Side chains at the interface of a minibinder and a cyanobacterial DUF732 protein

The target, a DUF732 domain-containing protein from Cyanophyceae, or possibly one domain of it: MKKTLVLGLAGLAISAIALPSKGLANEPTKNPELHRRSMEYLTEFERVHQAAFGRTSAIASTDPTAVERWRTMLNWRIESALTYCKYLRNGGTPESDTMDAVAELIARNRQPTSKDTQTTAKELRQEFLVMMSIAPKHFCPEKAKL

The starting binder, 84 residues long: EEELEEVEAEILDVFRQFLEILSEFFNKIEEIIERAEETGEDPDEVISKIESILFFFFILYPFYRRIFRRLMRRRRRERRRRRR

The two are predicted to dock like this:
């Protein structure tokens, strides 16, 4: 069971991620419609994220390293939304207990201090919830529940 | 020089984090299967739970892959700065 499941996951992940890792947000000429939907999604994501956290996630720095981290986050938001739509199209139903466990697991591994860990887990859960609430509208409207 | 050692330590830490997360995903799947055997849970419900775990893995794997690639590129640059 474990070996077969891991091989299946690795195969699907490799196939889904074999595409260039250049940002979808930065390549409008390759797929203009996807780029447009992605930009609209990112705009709404930031609006909803601002409401949830009380501050913008956008960076104010022009430092090249900070800009690169920001672009990585933006691309990940788009990729996560597209993956969520694939999951929904395959009949998936996300579970909140699983989402909570994943957020806490990542936070524990990134932030060993207990205070920073809880804050990070809360922020990750909010990132997932924002994505799940608005991604269908932009990328798979047939799956939107609003 | 400090930068190179810091980057290499971060690479190993990110890899360790990913392996621990992967292990936890396997543990969660195993728990789901064990409980389903104990309770006689509907197979479709068991599959749905496993698919939810797989969904989160598909989200996390690209995130770690991007971090790892970025760190490897940074390590390459720091090695060039230090010596020929």
């Amino acid at each position: 069971m474990k070996k077969t499941l891991v091989l299946g996951l690795a195969g699907l992940a490799i196939s889904a991620i074999a595409l260039p890792s250049k940002g979808l947000a930065n390549e409008p000429t390759k797929n203009p419609e996807l780029h447009r939907r992605s930009m609209e999604y990112l705009t709404e994501f930031e609006r909803v994220h601002q409401a949830a956290f009380g501050r913008t996630s956008a960076i104010a720095s022009t430092d090249p390293t900070a800009v690169e981290r920001w672009r990585t986050m933006l691309n990940w938001r788009i990729e996560s939304a597209l993956t969520y739509c694939k999951y929904l199209r395959n009949g998936g139903t996300p579970e909140s207990d699983t989402m909570d466990a994943v957020a806490e697991l990542i936070a524990r591994n990134r932030q060993p201090t207990s205070k920073d860990t809880q804050t990070t887990a809360k922020e990750l859960r909010q990132e997932f919830l924002v994505m799940m609430s608005i991604a269908p509208k932009h990328f798979c409207p047939e799956k939107a529940k609003l | 020089e400090e930068e190179l050692e810091e980057v290499e330590a971060e690479i190993l830490d990110v890899f360790r984090q990913f392996l621990e997360i992967l292990s936890e995903f396997f543990n969660k799947i195993e728990e789901i299967i064990e409980r389903a055997e104990e309770t006689g849970e509907d197979p479709d419900e068991v599959i749905s739970k496993i698919e939810s775990i797989l969904f989160f893995f598909f989200i996390l794997y690209p995130f770690y892959r991007r971090i790892f690639r970025r760190l490897m590129r940074r390590r390459r640059r720091e090695r060039r700065r230090r010596r020929r």

The site is mostly helical, with hydrophobic target residues such as W76, Y87, V102 and F128 and charged ones such as E68, R69 and E79. The binder meets it with helix 1, around positions 17 to 26, and helix 2, around 52 to 70. All structures and binding effects here are model predictions, and experiments might show something different.

Each mutant is made from the running best and compared with it. Replacements are always in the binder, and the residues they touch are the target's.

Q: In helix 1, R16 has no steady partner and E24 rests on target L105. What does R16->L/E24->W do?

A: The pair is expected to reduce affinity. The mutant cannot be placed reliably on the target, so its contacts offer no explanation, and the starting design stays.

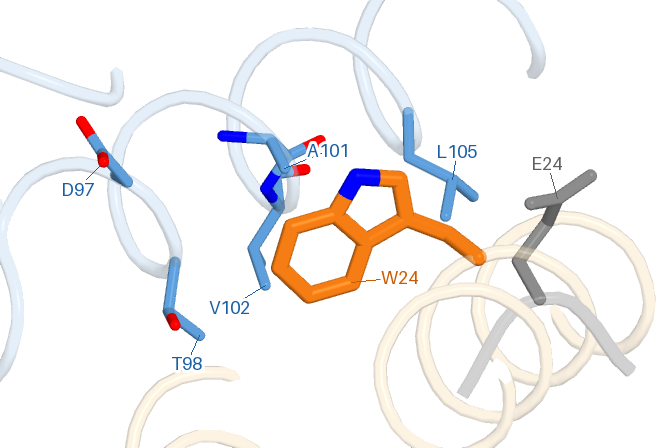
E24->W overlaid on the earlier pose near target V102 and L105, with the old side chain gray, the new one orange and target residues blue. Only one of the repeated predictions is pictured each time, with dashes for its possible hydrogen bonds; a bond that most other predictions lack is treated as absent in the text.

Q: F63 in helix 2 lies against target W76. How does F63->Q fare?

A: It ranks lower, with no dependable binding pose. This design may need the aromatic contact to settle into place.

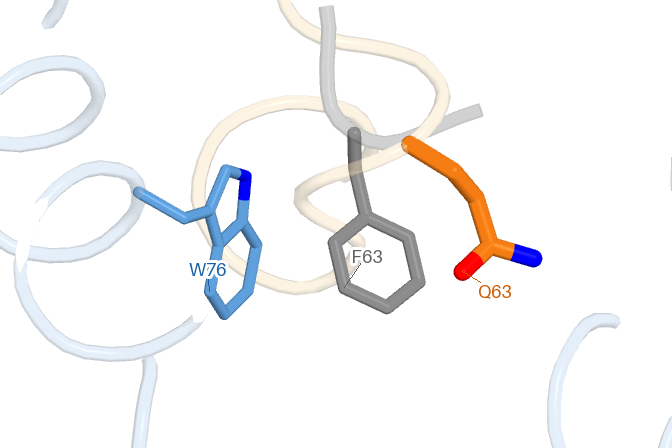
F63->Q overlaid on the earlier pose, with target W76.

Q: I67 has no steady contact, while R70 touches target E68 and sits near the like-charged R69. What about I67->N/R70->F?

A: This is predicted to be helpful and becomes the running best. F70 packs against E68 and R69, which N67 only grazes. The binder shifts, and its E10 and R77 form salt bridges to target R69 and E68. Relief of charge repulsion is a plausible cause, though neither replacement is tested alone.

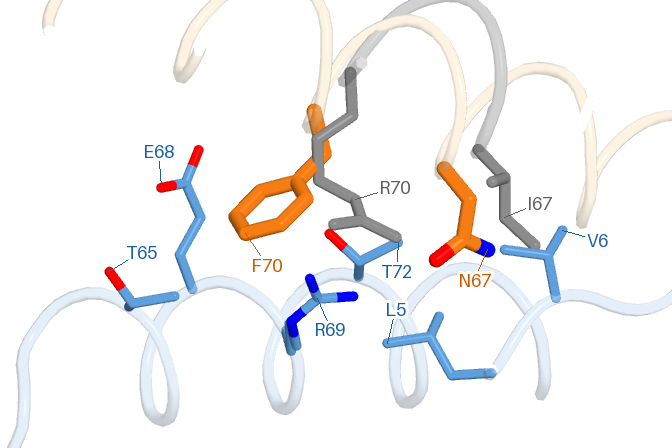
R70->F/I67->N with target T65, E68, R69 and T72.

Q: K49 brushes target E95, and Y64 has no regular partner. What follows from K49->Y/Y64->F?

A: The pair is computed to be strongly unfavorable. No reliable pose emerges, and the sparse original contacts do not explain why.

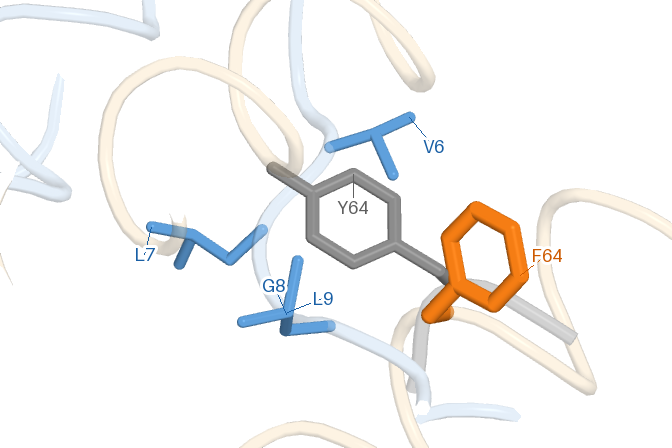
Y64->F overlaid on the earlier pose, with target V6 through L9.

Q: S52 hydrogen-bonds to the backbone of target E95 and touches T98. What is the effect of S52->N?

A: It is predicted to destabilize the complex greatly, leaving the binder's placement uncertain. Asparagine is also polar, but may not reproduce the geometry of serine's short hydrogen bond to this loop.

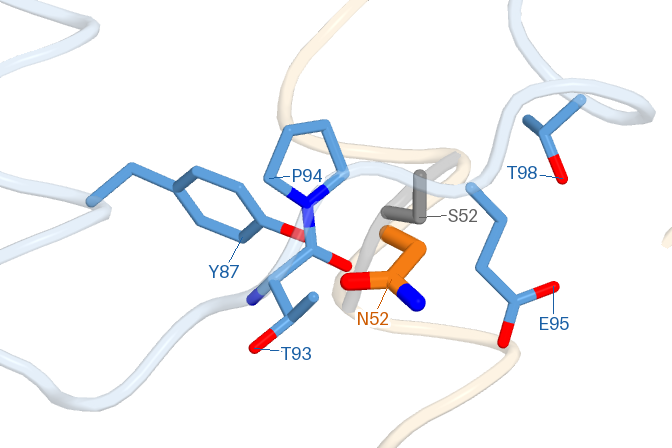
S52->N overlaid on the earlier pose, with target P94, E95 and T98.

Q: F63 contacts target W76, and F70 covers E68 and R69. How does F63->Y/F70->H compare?

A: It ranks lower. In a shifted pose, Y63 still meets W76, while H70 hydrogen-bonds to E68 but no longer packs on R69. The new bond may not repay the lost packing, although the tyrosine could also be responsible.

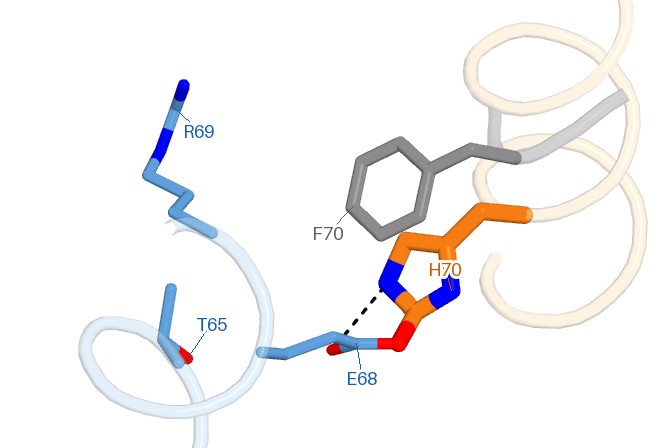
F70->H with target T65, E68 and R69.

Q: L22 touches target L9, I53 grazes T98, and Y64 has no steady partner. What does L22->E/I53->F/Y64->E do?

A: It is expected to reduce affinity sharply, and no trustworthy pose is found. New charges at hydrophobic positions might disturb the binder's own packing, but the three effects cannot be separated.

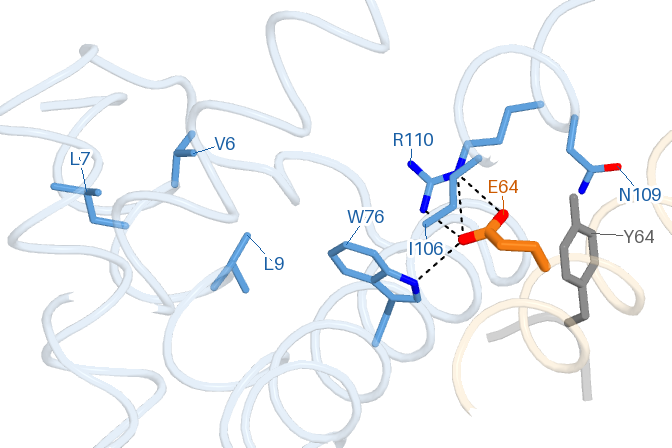
Y64->E with target L9, W76, I106 and R110.

Q: F56 nestles among target T98, M99, V102, F128 and M132. I59 packs against W76, S80 and T83, and its backbone hydrogen-bonds to W76. What happens with F56->M/I59->L?

A: The mutant ranks far lower and has no well-defined pose. Both replacements remain hydrophobic, which suggests that shape matters at one or both positions.

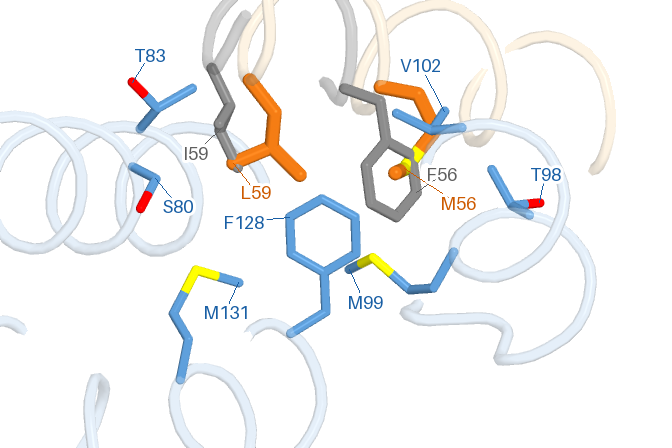
I59->L/F56->M with target S80, T83, M99, V102 and F128.

Q: S52 bonds to the target's E95 backbone, F58 brushes T83, and F70 lies on E68 and R69. What of S52->Q/F58->V/F70->D?

A: This is predicted to be very harmful, with no reliable placement. Losing serine's bond and putting an acid beside E68 are both plausible causes.

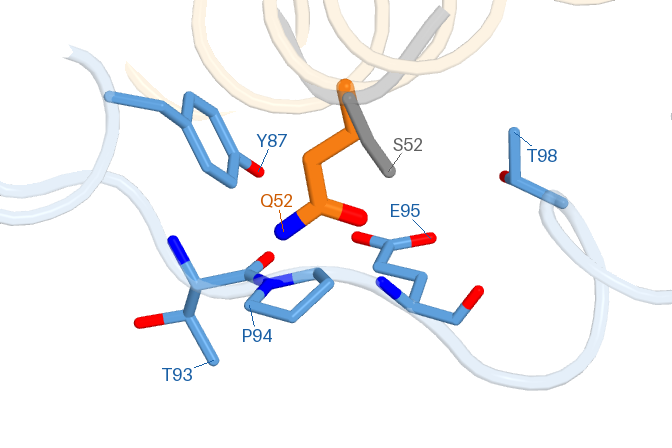
S52->Q overlaid on the earlier pose, with target P94, E95 and T98.

Q: E20 grazes target N109, I21 packs against L105 and N109, and E51 brushes Y87. How does E20->N/I21->T/E51->R fare?

A: It is predicted to stabilize the complex, and all three carry forward. T21 keeps the L105 contact and hydrogen-bonds to N109, which N20 only grazes. R51 lies on Y87 and bonds to the G91 backbone. As the pose shifts, binder E24 pairs with target R108 and binder I59 reaches M131. Better polar pairing around the hydrophobic contacts may account for the gain.

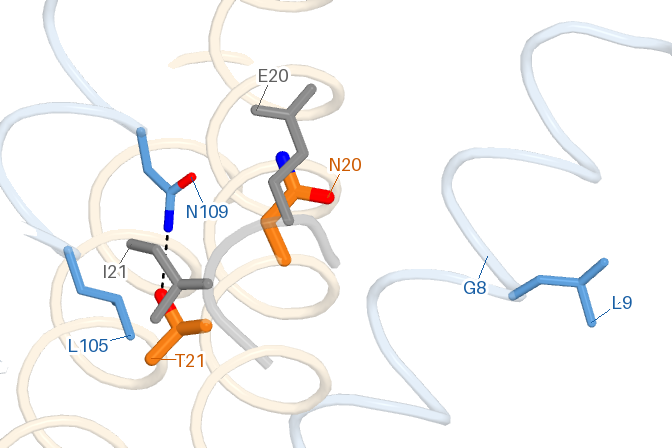
I21->T/E20->N with target L105 and N109.

Q: E24 touches target L105 and pairs with R108, R65 brushes I14 and S21, and F70 covers T65, E68 and R69. What does E24->M/R65->N/F70->K do?

A: It is computed to be highly unfavorable. M24 keeps L105 but cannot form the salt bridge, N65 has no steady partner, and K70 hardly reaches E68. The binder moves and its E10 loses target R69, so losses on both helices probably add up.

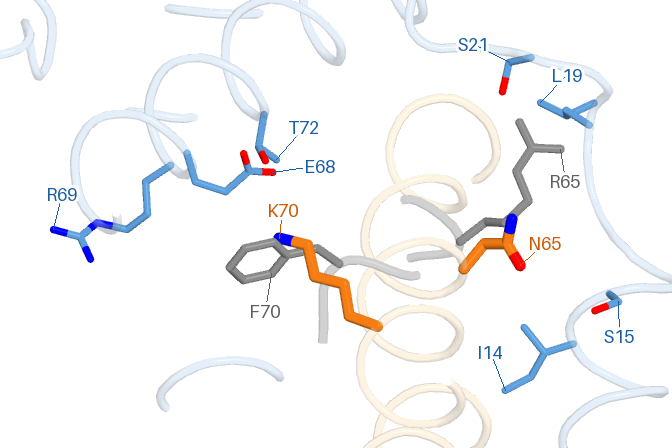
F70->K/R65->N with target I14, S21, E68 and R69.

Q: Q17 rests on target N109 and R110, and P62 on E79. What comes of Q17->E/P62->Q?

A: The pair is expected to enhance affinity greatly and becomes the running best. E17 adds a salt bridge to R110 and a hydrogen bond to the Q111 backbone, while Q62 keeps E79 and bonds to T83. In the shifted pose, binder D13 bonds to target T113, though binder T21 loses its bond to N109. Charge pairing and removing a proline from helix 2 could both contribute.

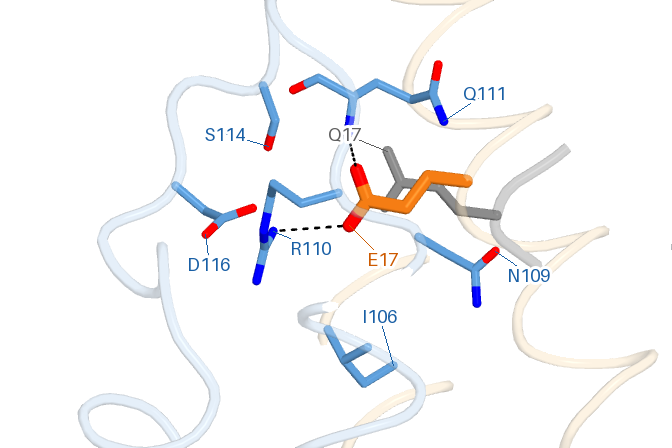
Q17->E with target N109, R110, Q111 and S114.

Q: E24 now touches target L105, pairs with R108 and hydrogen-bonds to N109. What does E24->D change?

A: It is predicted to be harmless but no improvement, so E24 stays. D24 keeps the same contacts, suggesting that either acid serves here.

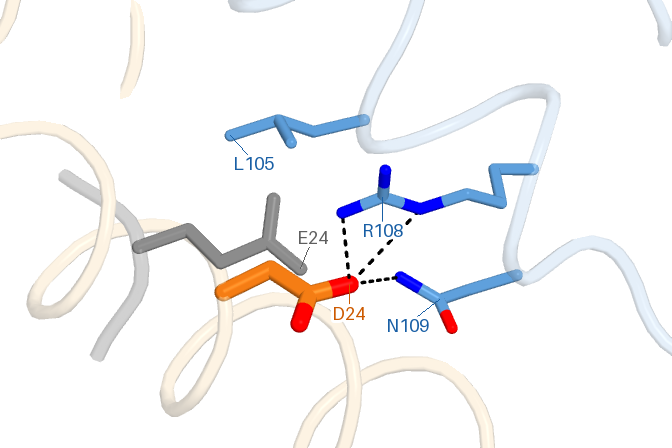
E24->D with target L105, R108 and N109.

Q: R51 now hydrogen-bonds to the backbone of target N90. How does R51->S compare?

A: It ranks about level and is not kept. S51 loses the bond and only grazes Y87, while the shifted binder picks up target A10 and A18. The arginine's bond seems dispensable, or these contacts offset its loss.

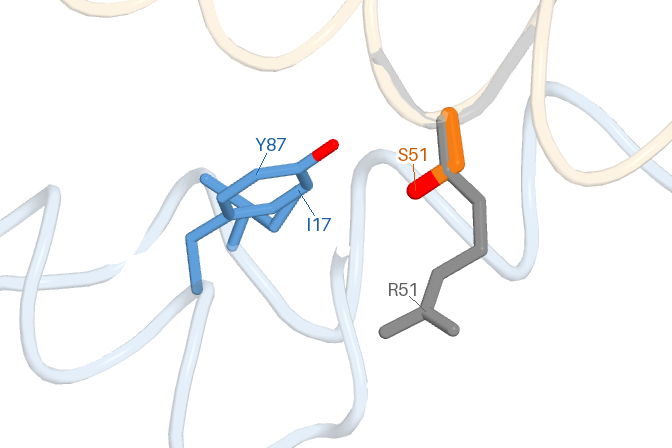
R51->S with target I17 and Y87, the old binder overlaid on the new pose.

Q: R16 touches target Q111, binder L19 has no steady partner, and S52 bonds to the E95 backbone and touches T98. What about R16->Y/L19->V/S52->R?

A: This is predicted to be harmful. Y16 and V19 make no lasting contact. R52 trades the backbone bond for a salt bridge to E95 and a hydrogen bond to T93, while binder L60 loses target V102 and F128. The new polar contacts may not make up for the lost packing.

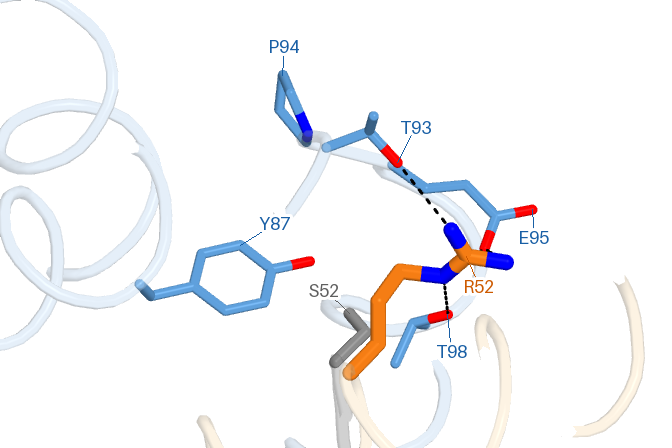
S52->R with target T93, E95 and T98.

Q: R51 bonds to the target's N90 backbone, and R66 lies along N75 and W76 and pairs with E79. What does R51->L/R66->S do?

A: It is predicted to destabilize the complex severely. L51 only brushes Y87, and S66 scarcely reaches T72 and E79. The pose shifts, and binder D13 and E17 lose their bonds to target T113 and Q111. Since position 51 tolerates serine, shortening residue 66 is the likelier cause.

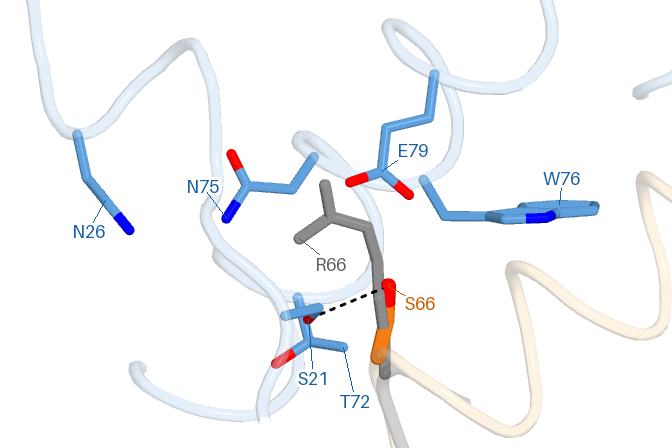
R66->S with target T72, N75, W76 and E79.

Q: F63 now touches target W76 and D116. How does F63->Q fare in this background?

A: It ranks higher and becomes the running best, reversing its earlier result. Q63 still packs against W76, and no new contact explains the gain. Perhaps the interactions acquired since then hold the pose without the ring.

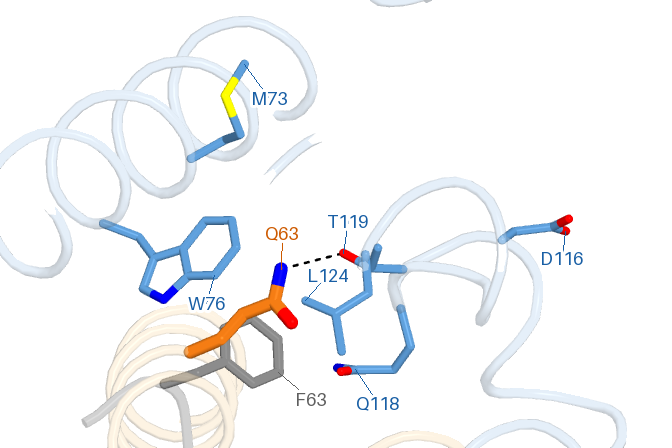
F63->Q with target W76, D116 and T119.

Q: E24 pairs with target R108, and R66 packs along N75 and W76 while pairing with E79. What is the effect of E24->D/R66->L?

A: It is computed to be roughly neutral and is not kept. D24 retains the salt bridge and bonds to N109, and L66 packs against N75, W76 and E79. Set beside the serine mutant, this suggests that packing matters more than charge at 66.

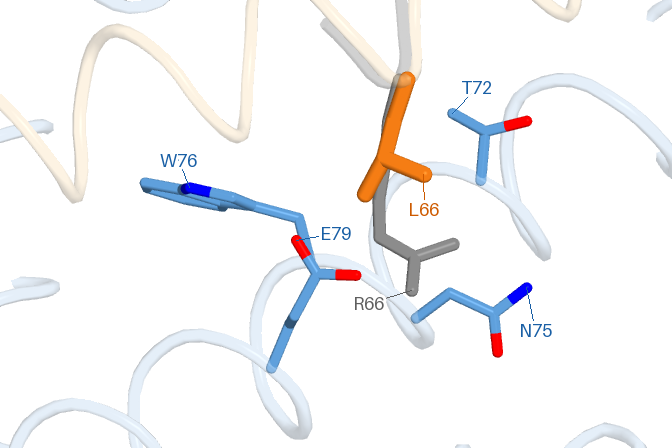
R66->L with target T72, N75, W76 and E79.

The best design overall carries Q17->E/E20->N/I21->T/E51->R/P62->Q/F63->Q/I67->N/R70->F. It ranks far higher than the start, and its interface is predicted with confidence.

Its sequence: EEELEEVEAEILDVFREFLNTLSEFFNKIEEIIERAEETGEDPDEVISKIRSILFFFFILYQQYRRNFRFLMRRRRRERRRRRR

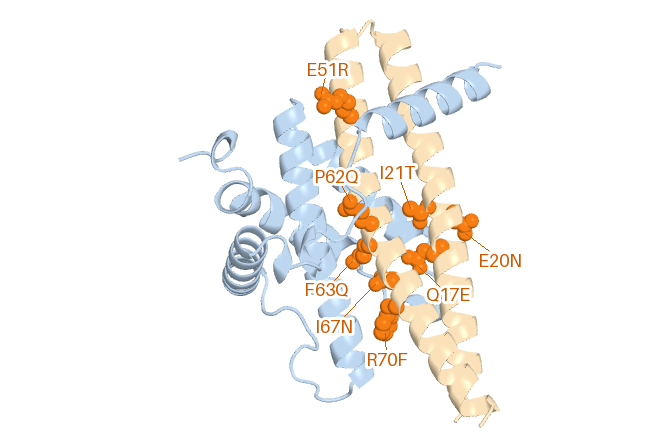
The final complex, with the target pale blue, the binder pale orange and side chains that differ from the start as orange spheres.

The predictions favor a hydrophobic center on helix 2, where binder F55, F56, I59 and L60 cover target W76, Y87, V102 and F128. Next to it they favor serine at 52 for the target's E95 backbone, a side chain large enough to pack at 66, and phenylalanine at 70 over target E68 and R69. On helix 1, they favor acids at 17 and 24, facing target R110 and R108.

Glutamine at 62 can bond to target T83, glutamine at 63 is favored only in the later background, and position 51 accepts arginine or serine. The predictions argue against replacing S52, reshaping F56 and I59 together, shrinking residue 66 to serine, or putting a charge at 70, although most of that evidence comes from combined replacements.